Interviewer: How does a small helical binder cover a site where oily side chains sit among hydroxyl groups and charges? Our target is the acyl-CoA thioester hydrolase YbgC from Bacteroidota.

Its sequence is: MEHKTHIKVRYYETDQMGVVHHSNYIRYFETAREEMMDHFGVPYTYTESLGIIMPVHAIHCDYIHPARYGQVLTVVTTIKEMPRSRITFHYRVLNDSDTLLATGYVTLAFVNASRGVPVRAPRFLTEVLEKYVNLKKTNQQENV

The starting minibinder, of 64 residues, is: QLEPVDYKQAFRDYQLARRLAGAASRREFRRLERLFQRAAQDGDPRAYFRFRQLLRRVARRAGQ

Modelled complex:
């Protein structure tokens, strides 16, 4: 399951040399996963309506080449496995020339906000994700 | 018989339930909320059916 987000690098994200400060990649990741969830019809407001929050558990980013002011970045967001108690988004950040600038992932938990206890990923979300896994299995099926 | 939960409609229906909270008793609204959670969080089509039935009764009382 994959989604592409286009982000124009803004002046305030860069240093005096026009290079994107490494901290902004976390914000690019958040923008990208929010757009992905909206696109697939499972916006964060649905999870919030259930009284479930999604705190970040872990963030990882590898910086390969600098991003610069004036570039339009493509953030490729992938969900590689079905969520259970956590959901992990994987990211590749590309420039206008399809050069890989960064890779990373963000893992979020599902927590019942009023009780402060972890919960499993809600069924409305996993049912959407299952559609994409099931379609790929059907298309790749081979006989003996 | 029971169709799968229509999650987009369930979330729209829950927004209506919240707008109509004044027409429901506190007990009725808690039941709507619990039924909604079972429908959307657990994927329970019987809970979704009961949620819609209770919501329709509350909506009629509110003149909706």

Designer: It has to bury nonpolar surface without leaving polar groups unpaired. On the binder's first helix, Tyr7 meets the target's Phe124 and hydrogen-bonds to its Glu127, while Phe11 lies against target Tyr46, Ser49 and Phe124. On the second, Phe36, Ala40 and Gln41 gather around target Leu50. These structures are predictions, and every effect on binding is judged from the modelled interface rather than measured.

Interviewer: Take each variant against the baseline, the best design so far. What does isoleucine in place of Phe36 do?

Designer: Predicted affinity is lower. The phenyl ring rests on target Ser49 and Leu50, whereas the variant has no reliable placement. A short, branched side chain may cover that surface poorly.

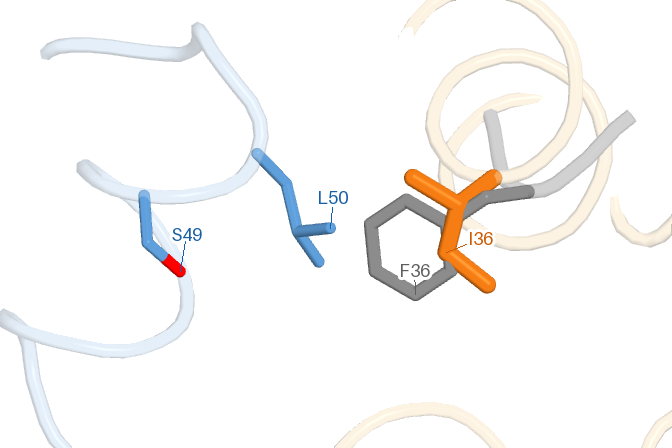
Isoleucine in place of Phe36 near target Ser49 and Leu50, with the old side chain gray, the new one orange and the target's residues blue. Dashes in these pictures mark polar contacts in a single prediction; the text counts only contacts that most of the models share.

Interviewer: And tyrosine in place of Phe36?

Designer: The modelled interface improves, making this the baseline. Tyrosine keeps both ring contacts and adds a hydrogen bond to target Ser49, plausibly the source of the gain. Nearby, binder Phe11 trades target Phe124 for Thr45.

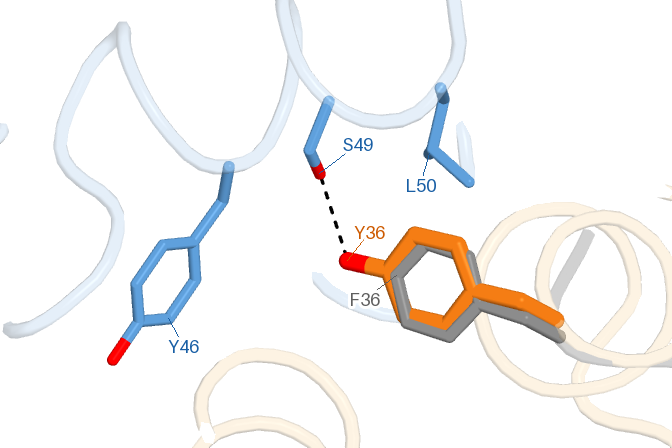
Tyrosine in place of Phe36, with target Tyr46, Ser49 and Leu50.

Interviewer: What about isoleucine in place of Lys8, on the first helix?

Designer: Computed binding goes down sharply. Lysine only grazes target Tyr46, yet the variant cannot be placed with confidence. So slight a contact doesn't explain the loss.

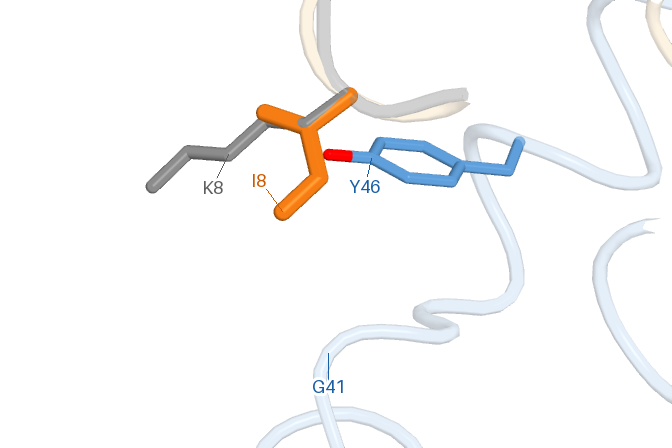
Isoleucine in place of Lys8, laid onto the baseline's pose, with target Gly41 and Tyr46.

Interviewer: How does leucine in place of Phe11 fare?

Designer: The predicted effect is strongly negative. Phenylalanine spans target Thr45, Tyr46 and Ser49, and with leucine no dependable binding arrangement emerges. Hydrophobicity alone seems insufficient here.

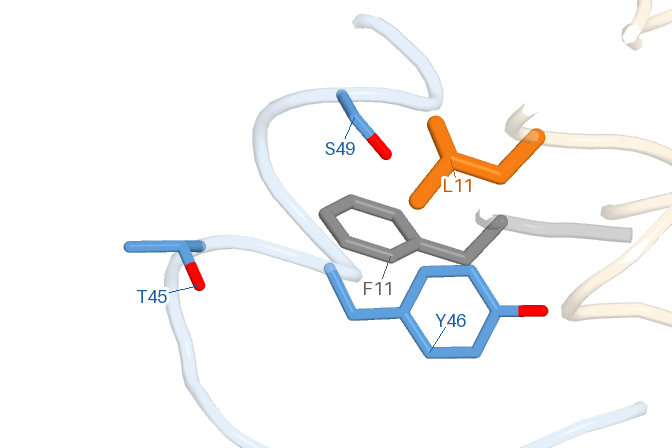
Leucine in place of Phe11, with target Thr45, Tyr46 and Ser49.

Interviewer: And leucine in place of Gln41?

Designer: It is computed to be highly unfavorable. Glutamine touches target Leu50, Ile52 and Pro122, and its backbone hydrogen-bonds to that of target Arg123. Leucine might seem suited to those oily neighbors, but the variant's placement is uncertain, so the cause remains unclear.

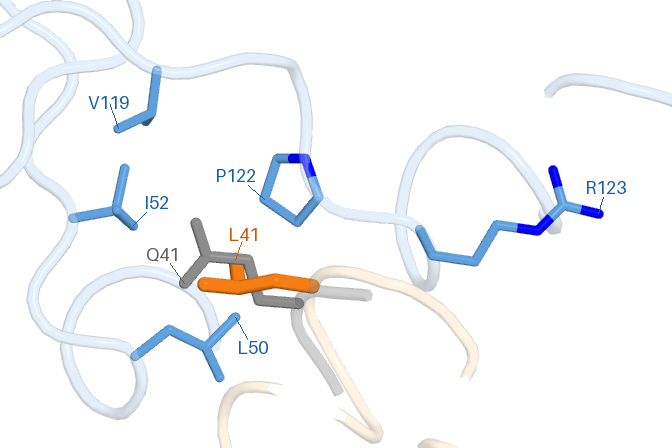
Leucine in place of Gln41, with target Leu50, Ile52, Pro122 and Arg123.

Interviewer: What happens with asparagine in place of Phe11?

Designer: The modelled interface deteriorates badly. The ring's contacts with target Thr45, Tyr46 and Ser49 give way to an unsettled complex. A small polar amide probably cannot replace a broad aromatic face.

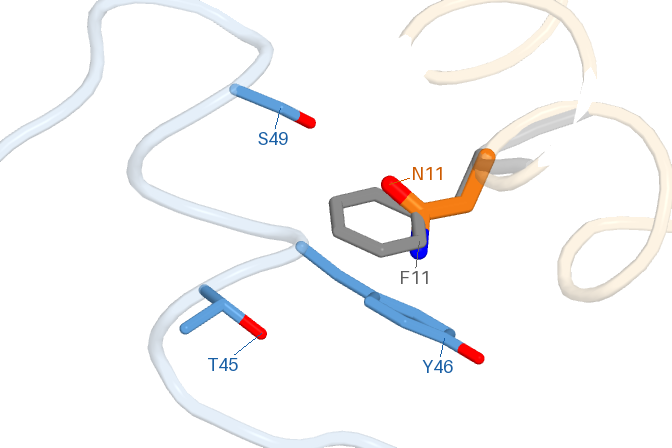
Asparagine in place of Phe11, laid onto the baseline's pose, with target Thr45, Tyr46 and Ser49.

Interviewer: And tyrosine in place of Lys8?

Designer: Predicted affinity is lower. Where lysine brushes target Tyr46, tyrosine yields no trustworthy pose. Both replacements here remove a positive charge, which might matter, though the contacts don't show how.

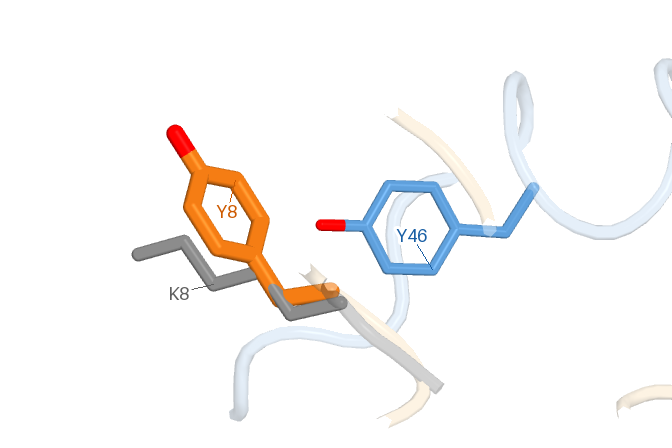
Tyrosine in place of Lys8, with target Tyr46.

Interviewer: What does phenylalanine in place of Gln41 do?

Designer: Computed binding goes up, and the mutation joins Tyr36 in the baseline. Phenylalanine retains glutamine's contacts, reaches the target's loop residues Val119 and Arg120, and hydrogen-bonds to that arginine through its own backbone. Binder Asp42 also gains a salt bridge to the arginine. A flat ring apparently fits this patch in a way leucine does not.

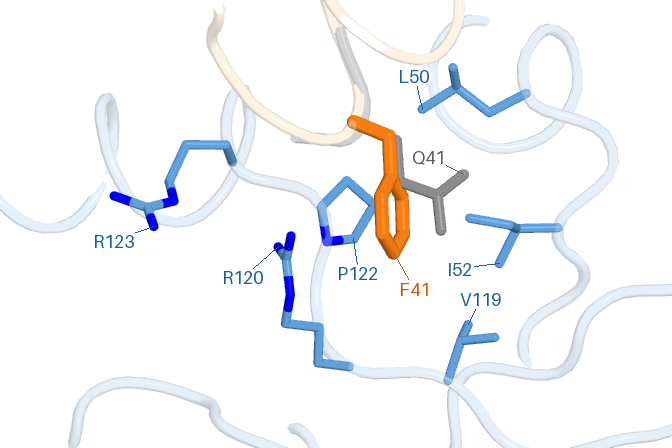
Phenylalanine in place of Gln41, with target Leu50, Ile52, Val119, Arg120 and Pro122.

Interviewer: On that baseline, what about leucine in place of Phe11?

Designer: Predicted affinity is much lower. Leucine holds target Tyr46 but loses Thr45 and Ser49, and binder Phe41 loses its hydrogen bond to target Arg120. The disturbance seems to reach both helices.

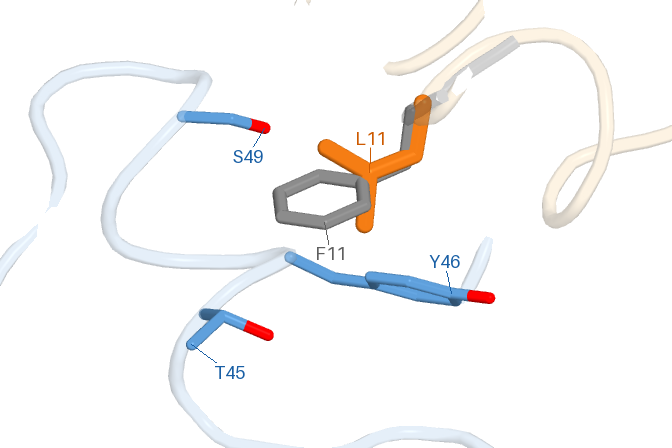
Leucine in place of Phe11, beside target Thr45, Tyr46 and Ser49.

Interviewer: And methionine in place of Ala40?

Designer: The modelled interface improves greatly, so Met40 is carried forward. Alanine touches target Leu50 and shares a backbone hydrogen bond with target Phe124. Methionine keeps both and also lies against the target's Tyr46 and Phe124. Its long, flexible side chain likely fills space that alanine leaves empty.

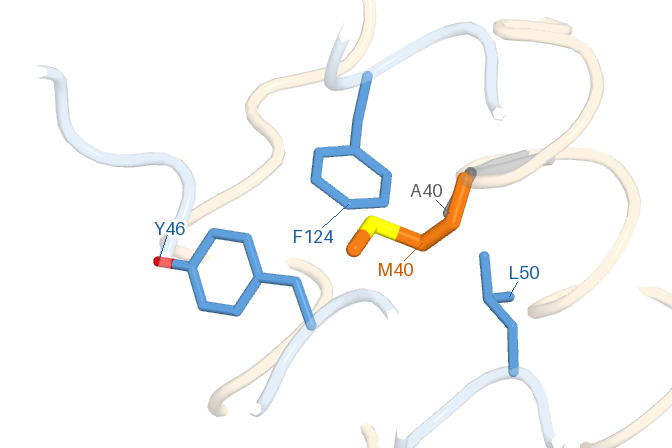
Methionine in place of Ala40, with target Tyr46, Leu50 and Phe124.

Interviewer: How about methionine in place of Phe11?

Designer: That is computed to be unfavorable. Methionine keeps target Tyr46 and Ser49 but misses Thr45. A new contact between binder Tyr14 and target Ser49 does not make up the difference.

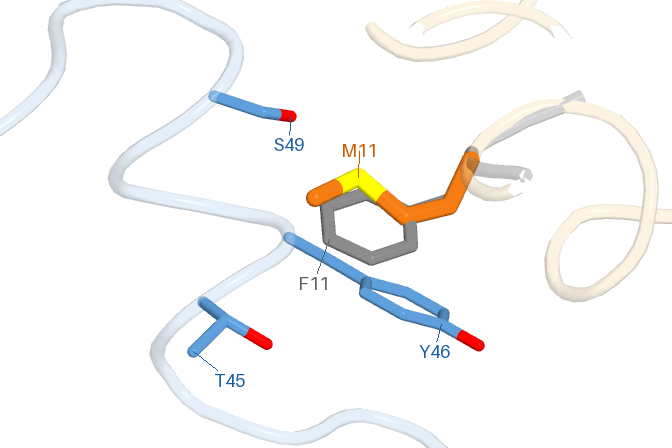
Methionine in place of Phe11, with target Thr45, Tyr46 and Ser49.

Interviewer: What of serine in place of Gly43, in the loop after the second helix?

Designer: Computed binding is about the same, so glycine stays. Glycine skims target Arg123; serine rests against it and hydrogen-bonds to target Glu127. Binder Tyr7, however, loses its packing against that glutamate, so the changes may cancel.

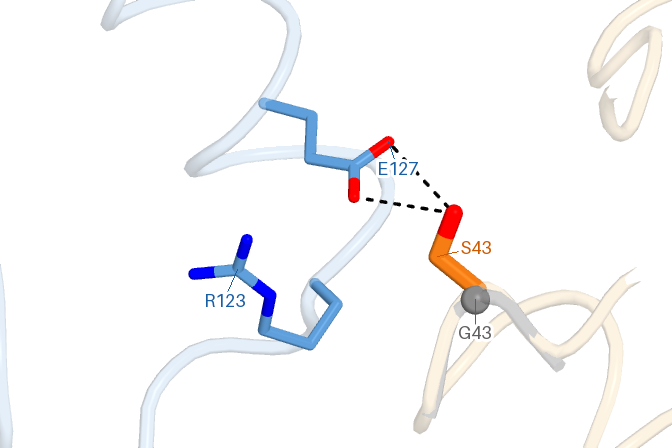
Serine in place of Gly43, with target Arg123 and Glu127.

Interviewer: And tryptophan in place of Tyr7?

Designer: The predicted effect is neutral, and the baseline stands. Like tyrosine, tryptophan contacts target Phe124 and hydrogen-bonds to target Glu127. It also reaches target Arg123, with no evident benefit.

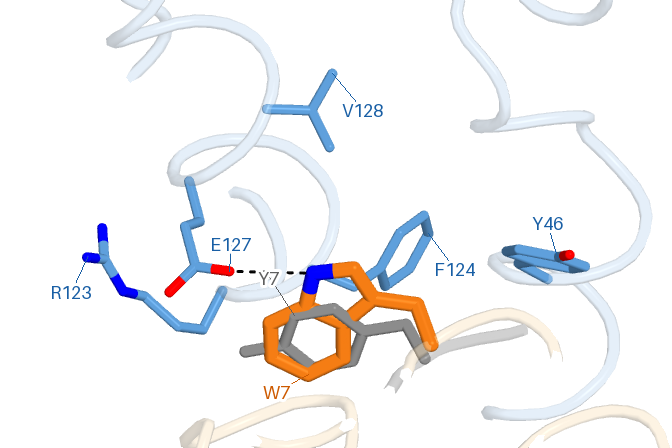
Tryptophan in place of Tyr7, with target Arg123, Phe124 and Glu127.

Interviewer: What about tryptophan in place of Phe11?

Designer: Predicted affinity hardly moves, and phenylalanine is retained. Tryptophan keeps target Thr45 and Tyr46 while giving up Ser49. Set beside methionine, this suggests that an aromatic ring reaching Thr45 matters more than touching Ser49.

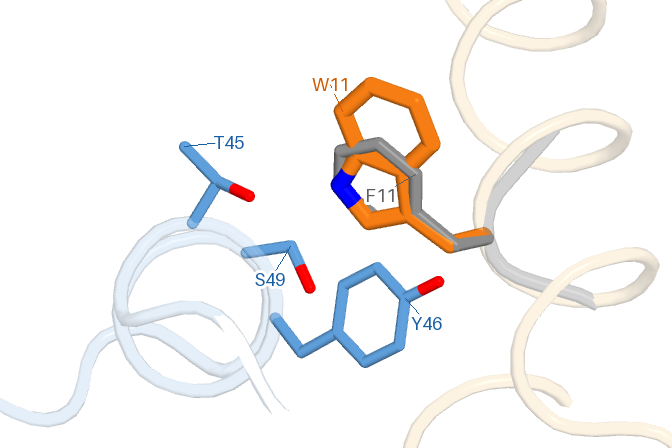
Tryptophan in place of Phe11, with target Thr45, Tyr46 and Ser49.

Interviewer: And tyrosine in place of Phe41?

Designer: The modelled interface holds level, so Phe41 remains. Tyrosine loses target Val119, and the hydrogen bond with target Arg120 now goes to the arginine's backbone. The other contacts persist, suggesting that the shared ring does most of the work.

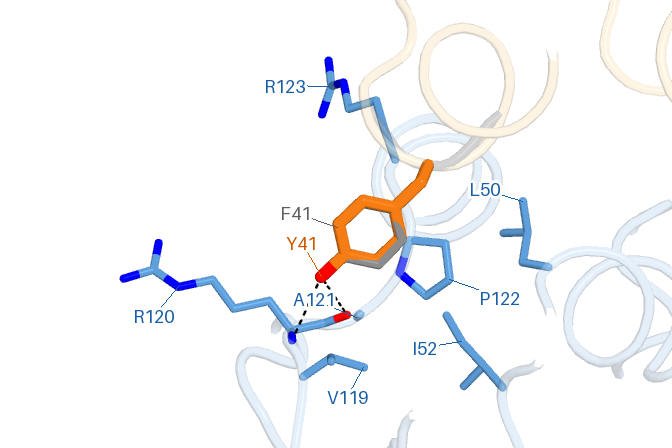
Tyrosine in place of Phe41, with target Leu50, Ile52, Val119, Arg120 and Pro122.

Interviewer: How does isoleucine in place of Met40 fare?

Designer: Computed binding goes down steeply. Isoleucine preserves the backbone hydrogen bond and the contacts with target Leu50 and Phe124 but, like alanine, misses target Tyr46. Reaching that tyrosine appears to be methionine's advantage.

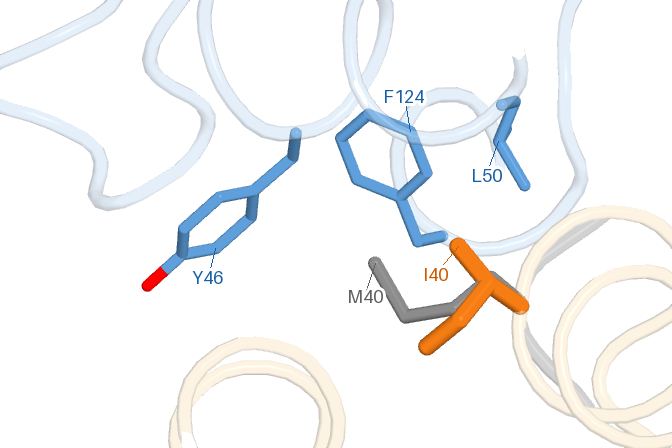
Isoleucine in place of Met40, with target Tyr46, Leu50 and Phe124.

Interviewer: What does methionine in place of Leu32 do?

Designer: Predicted affinity is essentially unchanged, and leucine stays. Neither side chain makes lasting contact with the target from this part of the second helix.

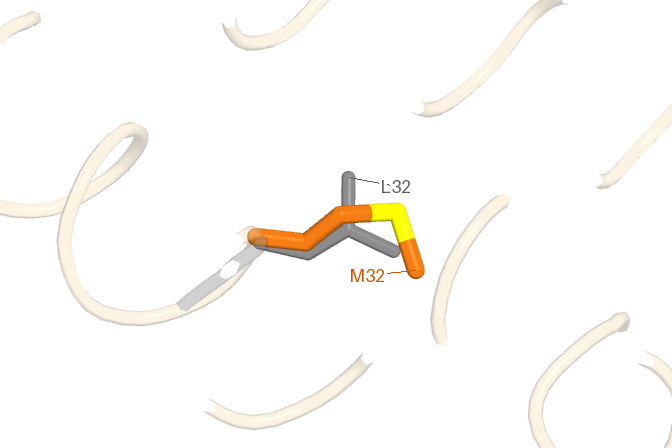
Methionine in place of Leu32, with no target residue close enough to draw.

Interviewer: With Met40 present, what about leucine in place of Phe11?

Designer: The predicted effect is negative. Leucine again keeps only target Tyr46, losing Thr45 and Ser49. The penalty is milder than before, perhaps because Met40 helps hold the complex together.

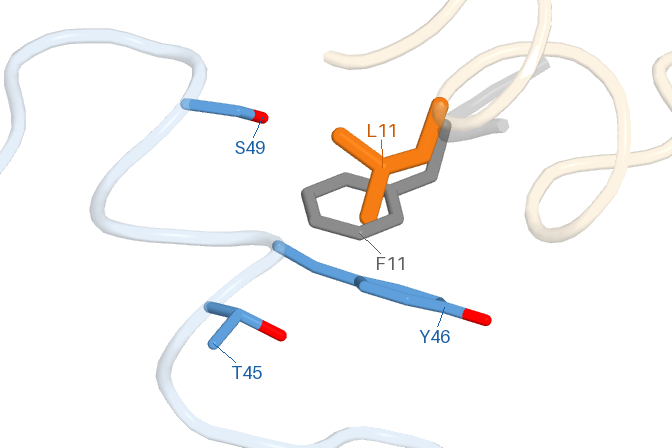
Leucine in place of Phe11, near target Thr45, Tyr46 and Ser49.

Interviewer: Which design comes out best overall?

Designer: The one carrying Tyr36, Met40 and Phe41. Its predicted affinity is far higher than the starting design's, and its interface is modelled with confidence.

Its sequence is: QLEPVDYKQAFRDYQLARRLAGAASRREFRRLERLYQRAMFDGDPRAYFRFRQLLRRVARRAGQ

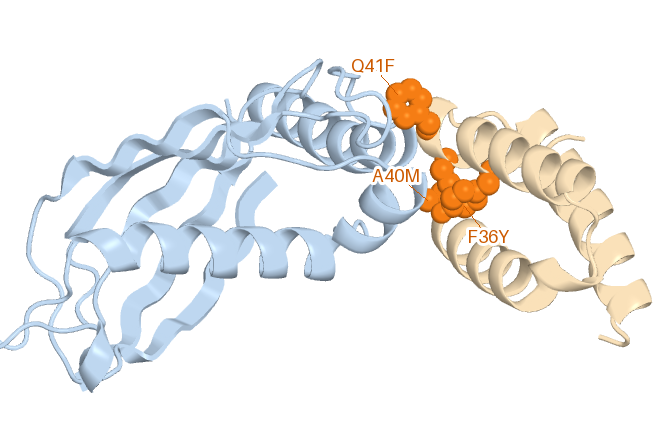
The whole final complex, with the target pale blue, the binder pale orange and the side chains that differ from the start as orange spheres.

Interviewer: So what does this target want from a binder?

Designer: The predictions favor broad packing around the target's Tyr46, Leu50 and Phe124, edged with polar contacts. On the binder, that means phenylalanine or tryptophan at 11, tyrosine at 36 to hydrogen-bond with target Ser49, methionine at 40 to reach target Tyr46, and phenylalanine or tyrosine at 41 against the target's loops. Tyrosine or tryptophan at 7 pairs with target Glu127. Binder Gln37 hydrogen-bonds to the backbone of target Leu50, and binder Asp42 pairs with target Arg120, though no variant tests either alone.

The predictions disfavor leucine, methionine or asparagine at 11, isoleucine at 36 or 40, leucine at 41, and isoleucine or tyrosine in place of Lys8. An oily side chain seems to help here only when its shape and reach match the surface opposite.